# A nanobody against a Pseudomonadota transporter, substitution by substitution

How does a nanobody grip a surface where small polar side chains and prolines mingle with only scattered hydrophobic ones? Burying nonpolar atoms is favorable, but any polar group covered along the way needs a new partner. That is the problem posed by the strands and loops of this target, a transporter from Pseudomonadota, or possibly one domain of it.

Target sequence: MIGDANGTIEMNVGTANTLTIPPNSSVAFPISTVINFTQLGAGQTTVTAGVGVTLRNRNGLKTAGQYAMGTLYKRGTDEWVVGGDVSP

Starting nanobody: QVQLQESGGGLVQPGGSLRLSCAASGDTSNLDYEGWYRQSPGKQRELVATIFGEGFLFHVYSVKGRFTISRENAKNAWYLQMNSLKPEDTGVYYCHAVDKSFRNSWGQGTQVTVSS

Here is the predicted structure of the unmutated complex.
Amino acid sequence: MIGDANGTIEMNVGTANTLTIPPNSSVAFPISTVINFTQLGAGQTTVTAGVGVTLRNRNGLKTAGQYAMGTLYKRGTDEWVVGGDVSP
Amino acid sequence: QVQLQESGGGLVQPGGSLRLSCAASGDTSNLDYEGWYRQSPGKQRELVATIFGEGFLFHVYSVKGRFTISRENAKNAWYLQMNSLKPEDTGVYYCHAVDKSFRNSWGQGTQVTVSS
């Protein structure tokens, strides 16, 4: 069992929901932090920027369907990259 | 407004254990993040661990496997179990909470000293 940093956030919600990335002034995750997430429930998860947070993404910020997995990568103080099985 | 009060700090030998407690009072219904920071002498305050959402636990690499954050919702309290303490863990530990409007609340701090 690994109760370590960089585990996986499991969104087990039946309705549309959000995963909000906090600004560094609220939660000061170290730069290079990697947090995985997955949509376990039926509800689509949208990754949302907290105030002042820049989210970089290629294919969108919404999980592509149930059991979609993605990754949050802290690249800068208030800059995160979102990737994985995500859609517009 | 939320008020936070730490307890459980103290002096301990290397390899020892301490359990820190944070009690929250006031308007506790809107907290999104609960956590612990520490400030070592001559350094800036740094994140140690936080609870994200409904149960995702995050610990910084330097305490991985040694410290465990936990929450007791019925008591509006969260804890930091600190095992295998090292001299470099010495510092002032602050409990911390963030509400849904991203407002921060801080305790006054509790000293942890690890020395022989």

Every structure and every effect on binding described here comes from prediction, and none is measured. Residues are numbered sequentially along each chain, without an antibody numbering scheme.

In the starting design, the binder's CDR2 lays aromatic rings on target residues including Ile9, Leu19, Phe29 and Ile35, while CDR1 and CDR3 meet the stretch from Thr20 to Val27. Framework Tyr37 hydrogen-bonds to the backbone of target Ala28. Each step applies script-chosen substitutions to the working design, the best so far, and is judged against it.

## 1. F56N

Binder Phe56, in CDR2, rests on target Gly7, Thr8, Ile9 and Ile35. In the F56N variant, predicted recognition of the target is poorer. Asn56 touches only Ile9, and binder Phe52 loses target Pro22. In this pose the amide apparently gives up the ring's packing without finding a hydrogen bond in return. The starting design stays.

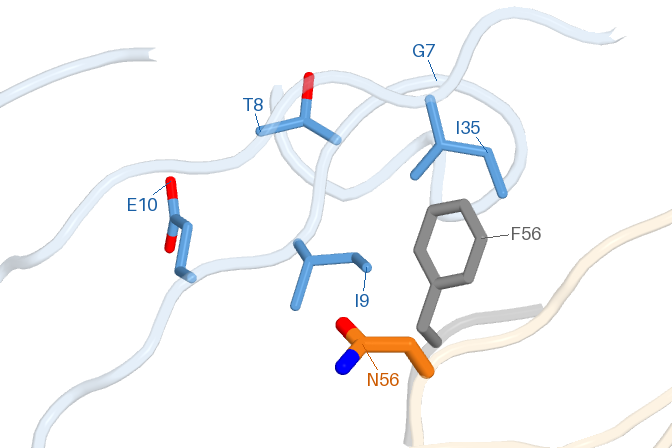
F56N beside target Gly7, Thr8, Ile9, Glu10 and Ile35, with the old side chain gray, the new one orange and target residues blue. Dashes in these pictures mark polar contacts in a single prediction; the text goes by what most predictions agree on, which may be fewer bonds.

## 2. F56I/F58Y/H59I

Alongside Phe56, binder Phe58 lies against target Phe29, Pro30 and Thr33, while His59 grazes Ala5. The computed verdict is an impaired binder. The pose shifts, with Tyr58 on target Ala5, Phe29 and Pro30 and both isoleucines making only glancing contact. Reduced packing at 56 may contribute, though the substitutions cannot be separated. None is kept.

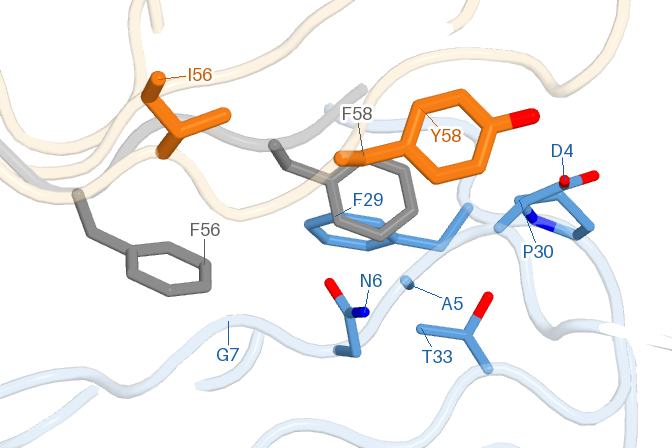
F58Y and F56I near target Ala5, Gly7, Phe29, Pro30 and Thr33.

## 3. F58P

Here proline alone replaces the binder ring that covers target Phe29, Pro30 and Thr33. This is expected to hurt binding. Pro58 reaches only target Ile9, the pose moves, and binder Phe56 leaves Gly7, Thr8 and Ile9. Proline offers less surface and constrains the backbone, either of which could unsettle CDR2. Phe58 remains.

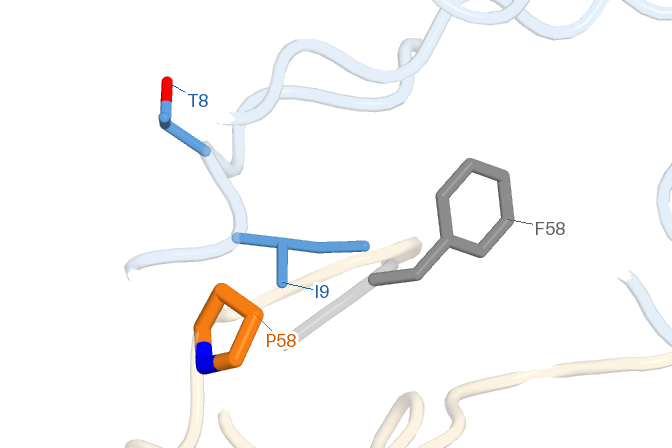
F58P near target Thr8 and Ile9, with the old binder laid onto the new pose.

## 4. F102Y

Binder Phe102, in CDR3, sits against target Pro22, Pro23, Gly50 and Val51. With F102Y, modelled recognition is better. Tyr102 keeps Pro23 and Val51, and a shift in pose brings binder Phe58 onto target Ile35. The added hydroxyl shows no hydrogen bond to the target, so the benefit may come from reseating the binder. This variant becomes the working design.

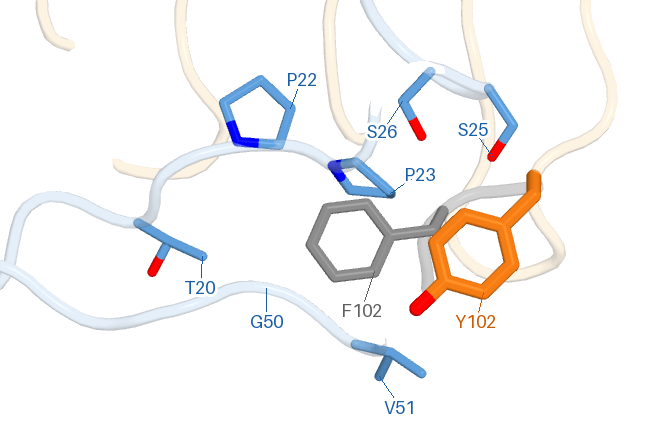
F102Y among target Pro22, Pro23, Ser25, Ser26, Gly50 and Val51.

## 5. Y33S/F56N/L57I

In the shifted pose, binder Tyr33 of CDR1 hydrogen-bonds to the backbone of target Thr20 and covers Pro22, Ser26 and Val27. Binder Phe56 now lies on target Ile9, Met11, Val13, Asn17 and Leu19, and Leu57 skims Thr8 to Glu10. The predicted verdict is an improved binder, and all three substitutions are carried forward.

Ser33 hydrogen-bonds to target Ser26, including its backbone, and binder Asp32 also bonds to that serine. Asn56 bonds to the backbone of target Thr18 and Thr20 and touches Leu19, while Ile57 remains peripheral. An amide suits exposed strand backbone because it can both donate and accept hydrogen bonds. Asn56 has partners here that it lacked in step 1, which suggests that its value depends on the pose, though no single substitution can take the credit.

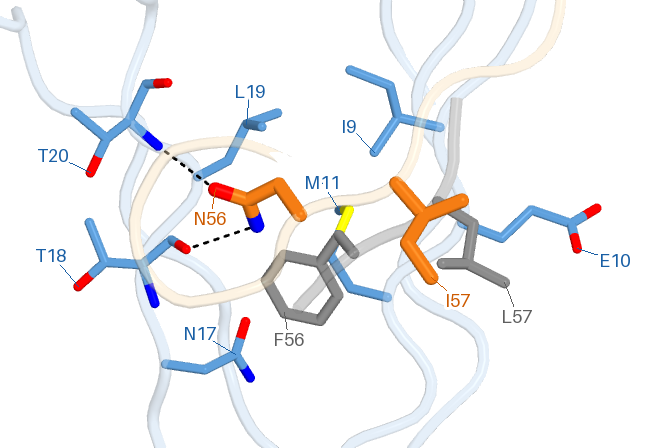
F56N and L57I beside target Ile9, Glu10, Met11, Thr18, Leu19 and Thr20.

## 6. D32L/S33K/Y102T

Binder Asp32 and Ser33 hydrogen-bond to target Ser26, and Tyr102 now rests on Pro23, Ser25 and Ser26. Replacing them is predicted to hurt binding badly. Leu32 merely brushes Ser26, Lys33 lies on Val27, and Thr102 keeps only Ser25. Binder Asn56 also loses its backbone partners, so a dismantled polar network is a likely cause. The working design is unchanged.

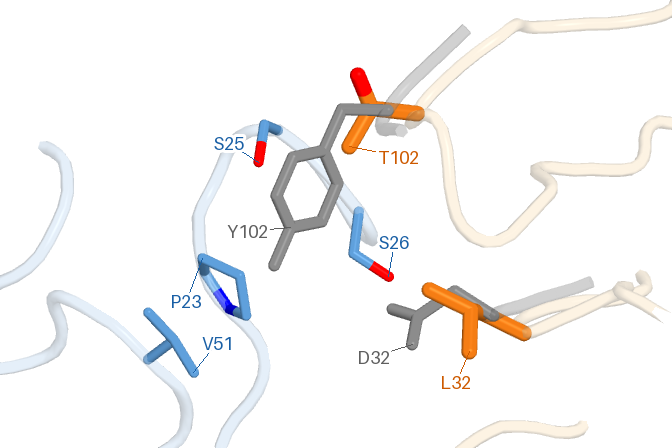
Y102T and D32L near target Pro23, Ser25, Ser26 and Val51.

## 7. F58N/H59T/Y102N

Binder Phe58 now nestles among target Ala5, Asn6, Gly7, Ile9, Phe29 and Ile35. His59 pairs backbone to backbone with target Thr8, and Tyr102 covers the loop around Ser25. In this variant, computed recognition is far poorer. Asn58 retains only Phe29 and Ile35, Thr59 has no stable contact, and Asn102 hardly reaches Ser25. Small polar groups probably cannot replace so much ring surface, and the variant is dropped.

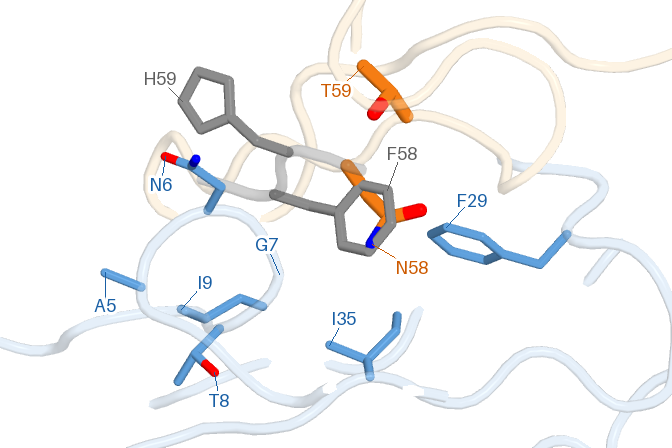
F58N and H59T beside target Gly7, Thr8, Ile9, Phe29 and Ile35.

## 8. F58Q

Glutamine alone replaces the binder ring seated against target Ile9, Phe29 and Ile35. The modelled verdict is a severely impaired binder. Gln58 finds no lasting contact, and the pose shifts. Binder Asp32 and Ser33 release target Ser26, while Tyr37 regains its original bond to Ala28. Phe58 thus appears to hold the wider arrangement in place, and it stays.

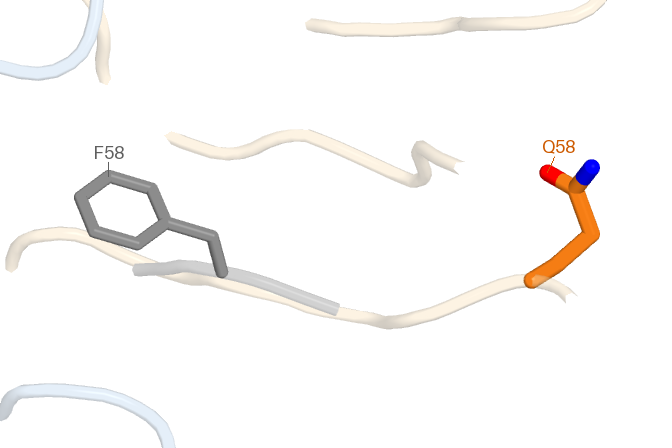
F58Q with the old binder laid onto the new pose and no target residue close enough to be drawn.

## 9. S33Y/N56F/Y102F

These reversions replace binder Ser33 at target Ser26, Asn56 at Thr18 and Thr20, and Tyr102 at Pro23, leaving only L57I from the earlier changes. They are expected to hurt binding greatly. The pose moves, Tyr33 returns to target Thr20, Phe56 lies along Ile9 to Met11, and Phe102 packs broadly around Pro22. Ample aromatic contact seemingly fails to repay the lost polar network, and Ile57 alone does not preserve the gain. The reversions are discarded.

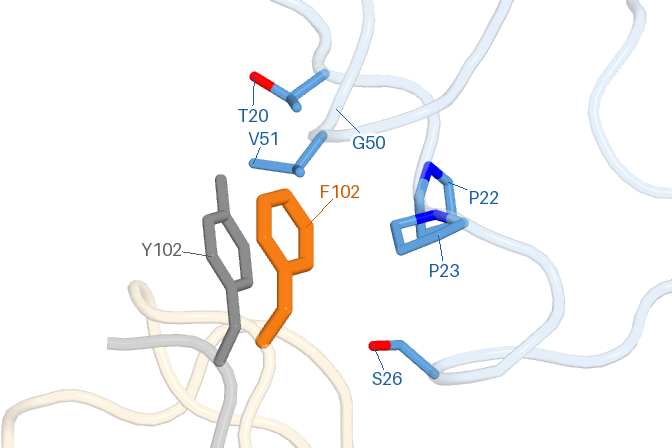
Y102F near target Thr20, Pro22, Pro23, Ser26 and Val51, with the old binder laid onto the new pose.

## 10. D32T/F52H/F58N

Binder Phe52 covers target Ile9, Leu19, Pro22 and Val27, Phe58 fills the neighboring hydrophobic patch, and Asp32 bonds to Ser26. With all three replaced, predicted recognition is much poorer. No reliable placement emerges, so new contacts cannot be read. Making both CDR2 rings' positions more polar plausibly undermines the hydrophobic core of the interface. The working design stands.

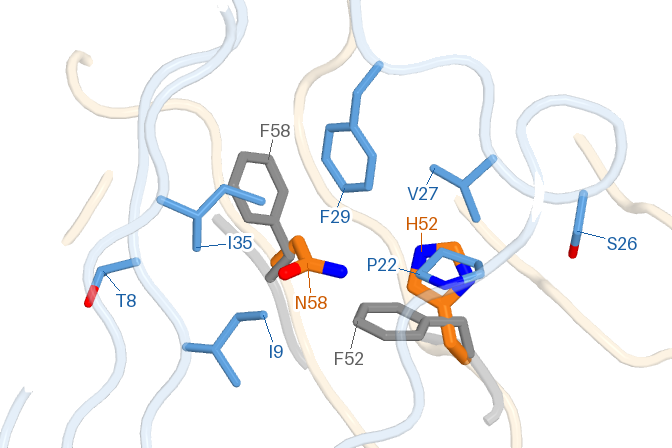
F58N and F52H near target Ile9, Pro22, Val27, Phe29 and Ile35, with the variant laid onto the earlier design's pose.

## 11. F58Y

This substitution adds only a hydroxyl to the binder ring that spans target Ala5 to Gly7, Ile9, Phe29 and Ile35. The computed verdict is a strongly impaired binder. Tyr58 settles on target Phe29, Thr33 and Ile35 in a shifted pose, and binder Asp32 and Ser33 lose Ser26. The original seat may have neither room nor a partner for the hydroxyl. Phenylalanine is retained.

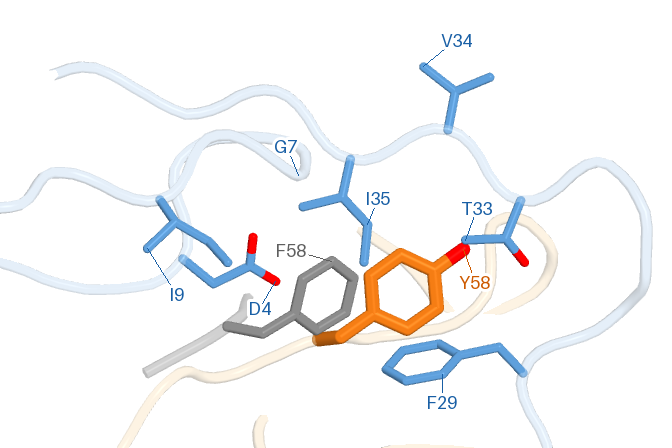
F58Y beside target Gly7, Ile9, Phe29, Thr33 and Ile35.

## 12. S33L/F58A/V98P

Binder Ser33 bonds to target Ser26, Val98 of CDR3 leans on the same serine, and Phe58 occupies its hydrophobic seat. The combination is predicted to hurt binding severely. In the displaced pose, Leu33 touches target Pro22 and Val27, Pro98 stays on Ser26, and Ala58 makes no consistent contact. Losing the ring could suffice, although leucine also removes a hydrogen-bonding group. Nothing is carried forward.

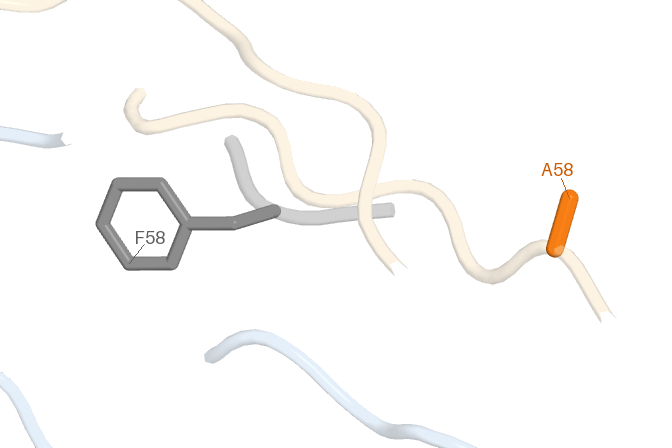
F58A with the old binder laid onto the new pose and no target residue near enough to be drawn.

## 13. D32H/S33E/Y102N

Binder Asp32, Ser33 and Tyr102 all meet target Ser26. In this variant, modelled recognition is poorer. The pose shifts, His32 disengages, Glu33 lies on target Val27, and Asn102 only skims Ser26. Binder Asn56 loses Thr18 and Thr20. The replacements are all polar, so length and geometry probably matter as well as polarity. The working design holds.

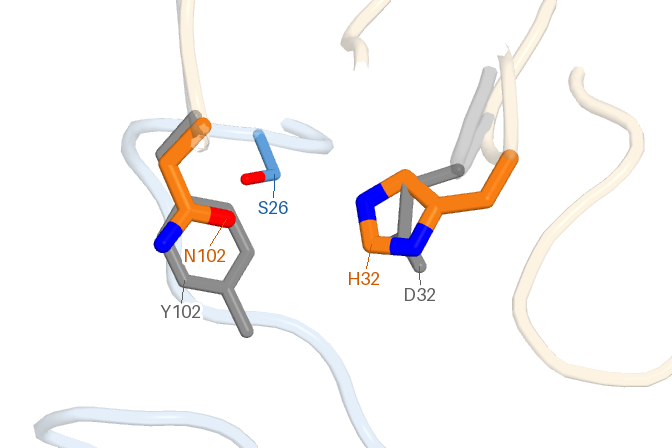
Y102N and D32H near target Ser26, with the old binder laid onto the new pose.

## 14. S33V/F52G/H59D

Binder Ser33 bonds to target Ser26, Phe52 bridges Ile9, Leu19, Pro22 and Val27, and His59 pairs with Thr8. The predicted verdict is a greatly impaired binder. Val33 touches target Val27, while Gly52 and Asp59 keep no dependable contact in the shifted pose. Glycine likely leaves the hydrophobic patch uncovered, but the other substitutions may share the blame. The variant is set aside.

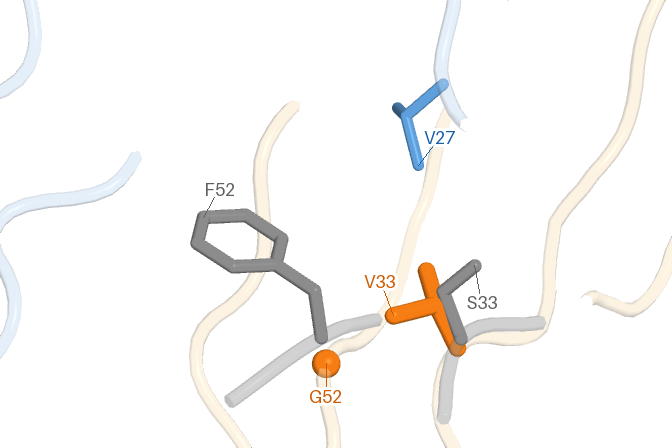
F52G and S33V near target Val27, with the old binder laid onto the new pose.

## 15. I57F/F58Q/Y102I

Binder Ile57 grazes target Thr8 to Glu10, Phe58 sits against Ile9, Phe29 and Ile35, and Tyr102 covers Pro23, Ser25 and Ser26. These substitutions are expected to hurt binding heavily. The binder docks differently, with Phe57 on target Asn17, Gln58 disengaged and Ile102 just reaching Ser25. A ring next door evidently does not rescue F58Q, and none of the changes is kept.

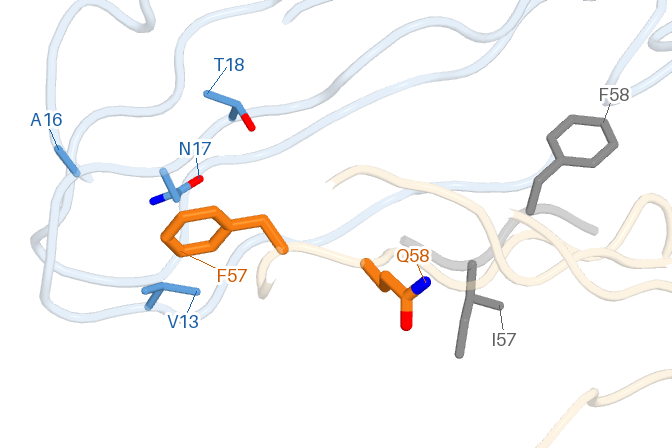
F58Q and I57F near target Val13, Ala16, Asn17 and Thr18, with the old binder laid onto the new pose.

## 16. F58V/H96L/V98K

Binder Phe58 lies in its hydrophobic seat, while in CDR3 His96 brushes target Ser26 and Val98 packs against it. Computed recognition of the target is far poorer for this variant. Its placement is too uncertain to interpret. Valine may be too small at 58 and lysine too long at 98, but neither is tested alone. The working design stays.

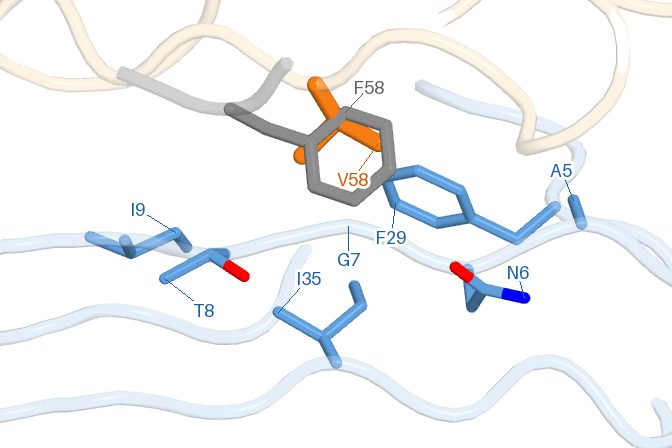
F58V beside target Ala5, Asn6, Gly7, Ile9, Phe29 and Ile35.

## 17. V98I

Binder Val98, resting on target Ser26, grows by one carbon. The modelled verdict is a severely impaired binder. Ile98 still touches Ser26, and binder Gln44 picks up target Met1, but Ser33 loses a hydrogen bond to Ser26. Crowding around that serine is possible, though these modest changes hardly explain so large a drop. Valine is kept.

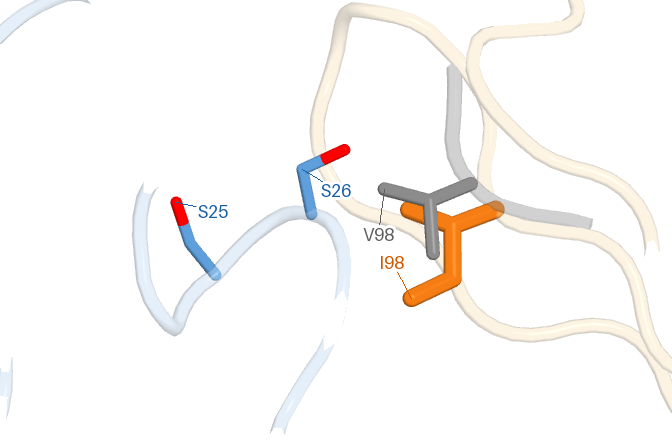
V98I beside target Ser25 and Ser26.

## 18. Y102F

This reversion removes the hydroxyl from the binder ring lying on target Pro23, Ser25 and Ser26. It is predicted to hurt binding greatly, so Tyr102 stays. Phe102 touches only target Val51. In agreement with step 4, tyrosine is preferred, perhaps because its hydroxyl suits the serine-rich loop, although no direct hydrogen bond appears.

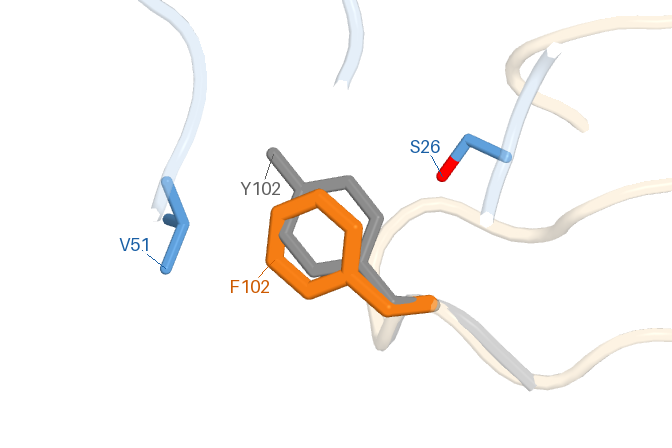
Y102F near target Ser26 and Val51, with the old binder laid onto the new pose.

## What the predictions favor

The best design is the one from step 5, carrying Y33S/F56N/L57I/F102Y. Its interface is modelled with confidence, and its predicted binding is far better than that of the start.

Final nanobody: QVQLQESGGGLVQPGGSLRLSCAASGDTSNLDSEGWYRQSPGKQRELVATIFGEGNIFHVYSVKGRFTISRENAKNAWYLQMNSLKPEDTGVYYCHAVDKSYRNSWGQGTQVTVSS

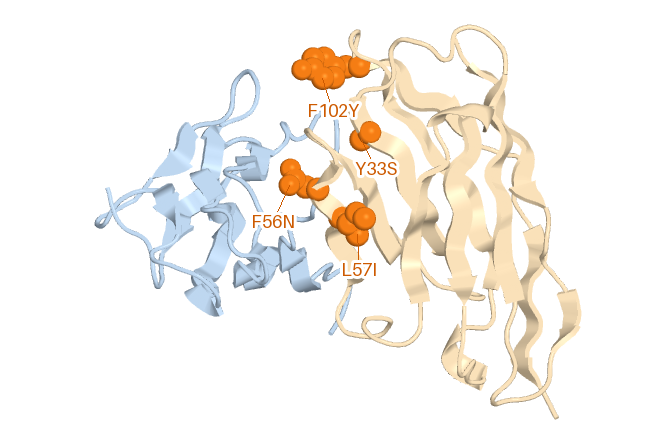
The whole final complex, with the target pale blue, the binder pale orange and side chains that differ from the start as orange spheres.

The predictions favor a hydrophobic center flanked by well-placed hydrogen bonds. Binder position 58 wants phenylalanine against target Ile9, Phe29 and Ile35, where even tyrosine fares poorly. Phe52 covers target Ile9, Leu19, Pro22 and Val27, though it is only ever replaced alongside other residues.

Around target Ser26, the favored binder has short polar side chains at 32 and 33, valine at 98 and tyrosine at 102. The evidence for Asp32 and Ser33 comes from combined substitutions, as does that for Asn56, which appears useful when it can reach the backbone of target Thr18 and Thr20. Binder His59 and Tyr61 pair with the backbone of target Thr8 and Asn6, and Lys64 forms a salt bridge with Glu10, but none of these contacts is tested in isolation.

The predictions argue against replacing Phe58, enlarging positions 33 or 98, and removing the hydroxyl of Tyr102. A change as small as one hydroxyl can move the whole modelled pose, so each substitution is best judged by whether the CDR2 packing and the bonds to target Ser26 survive together.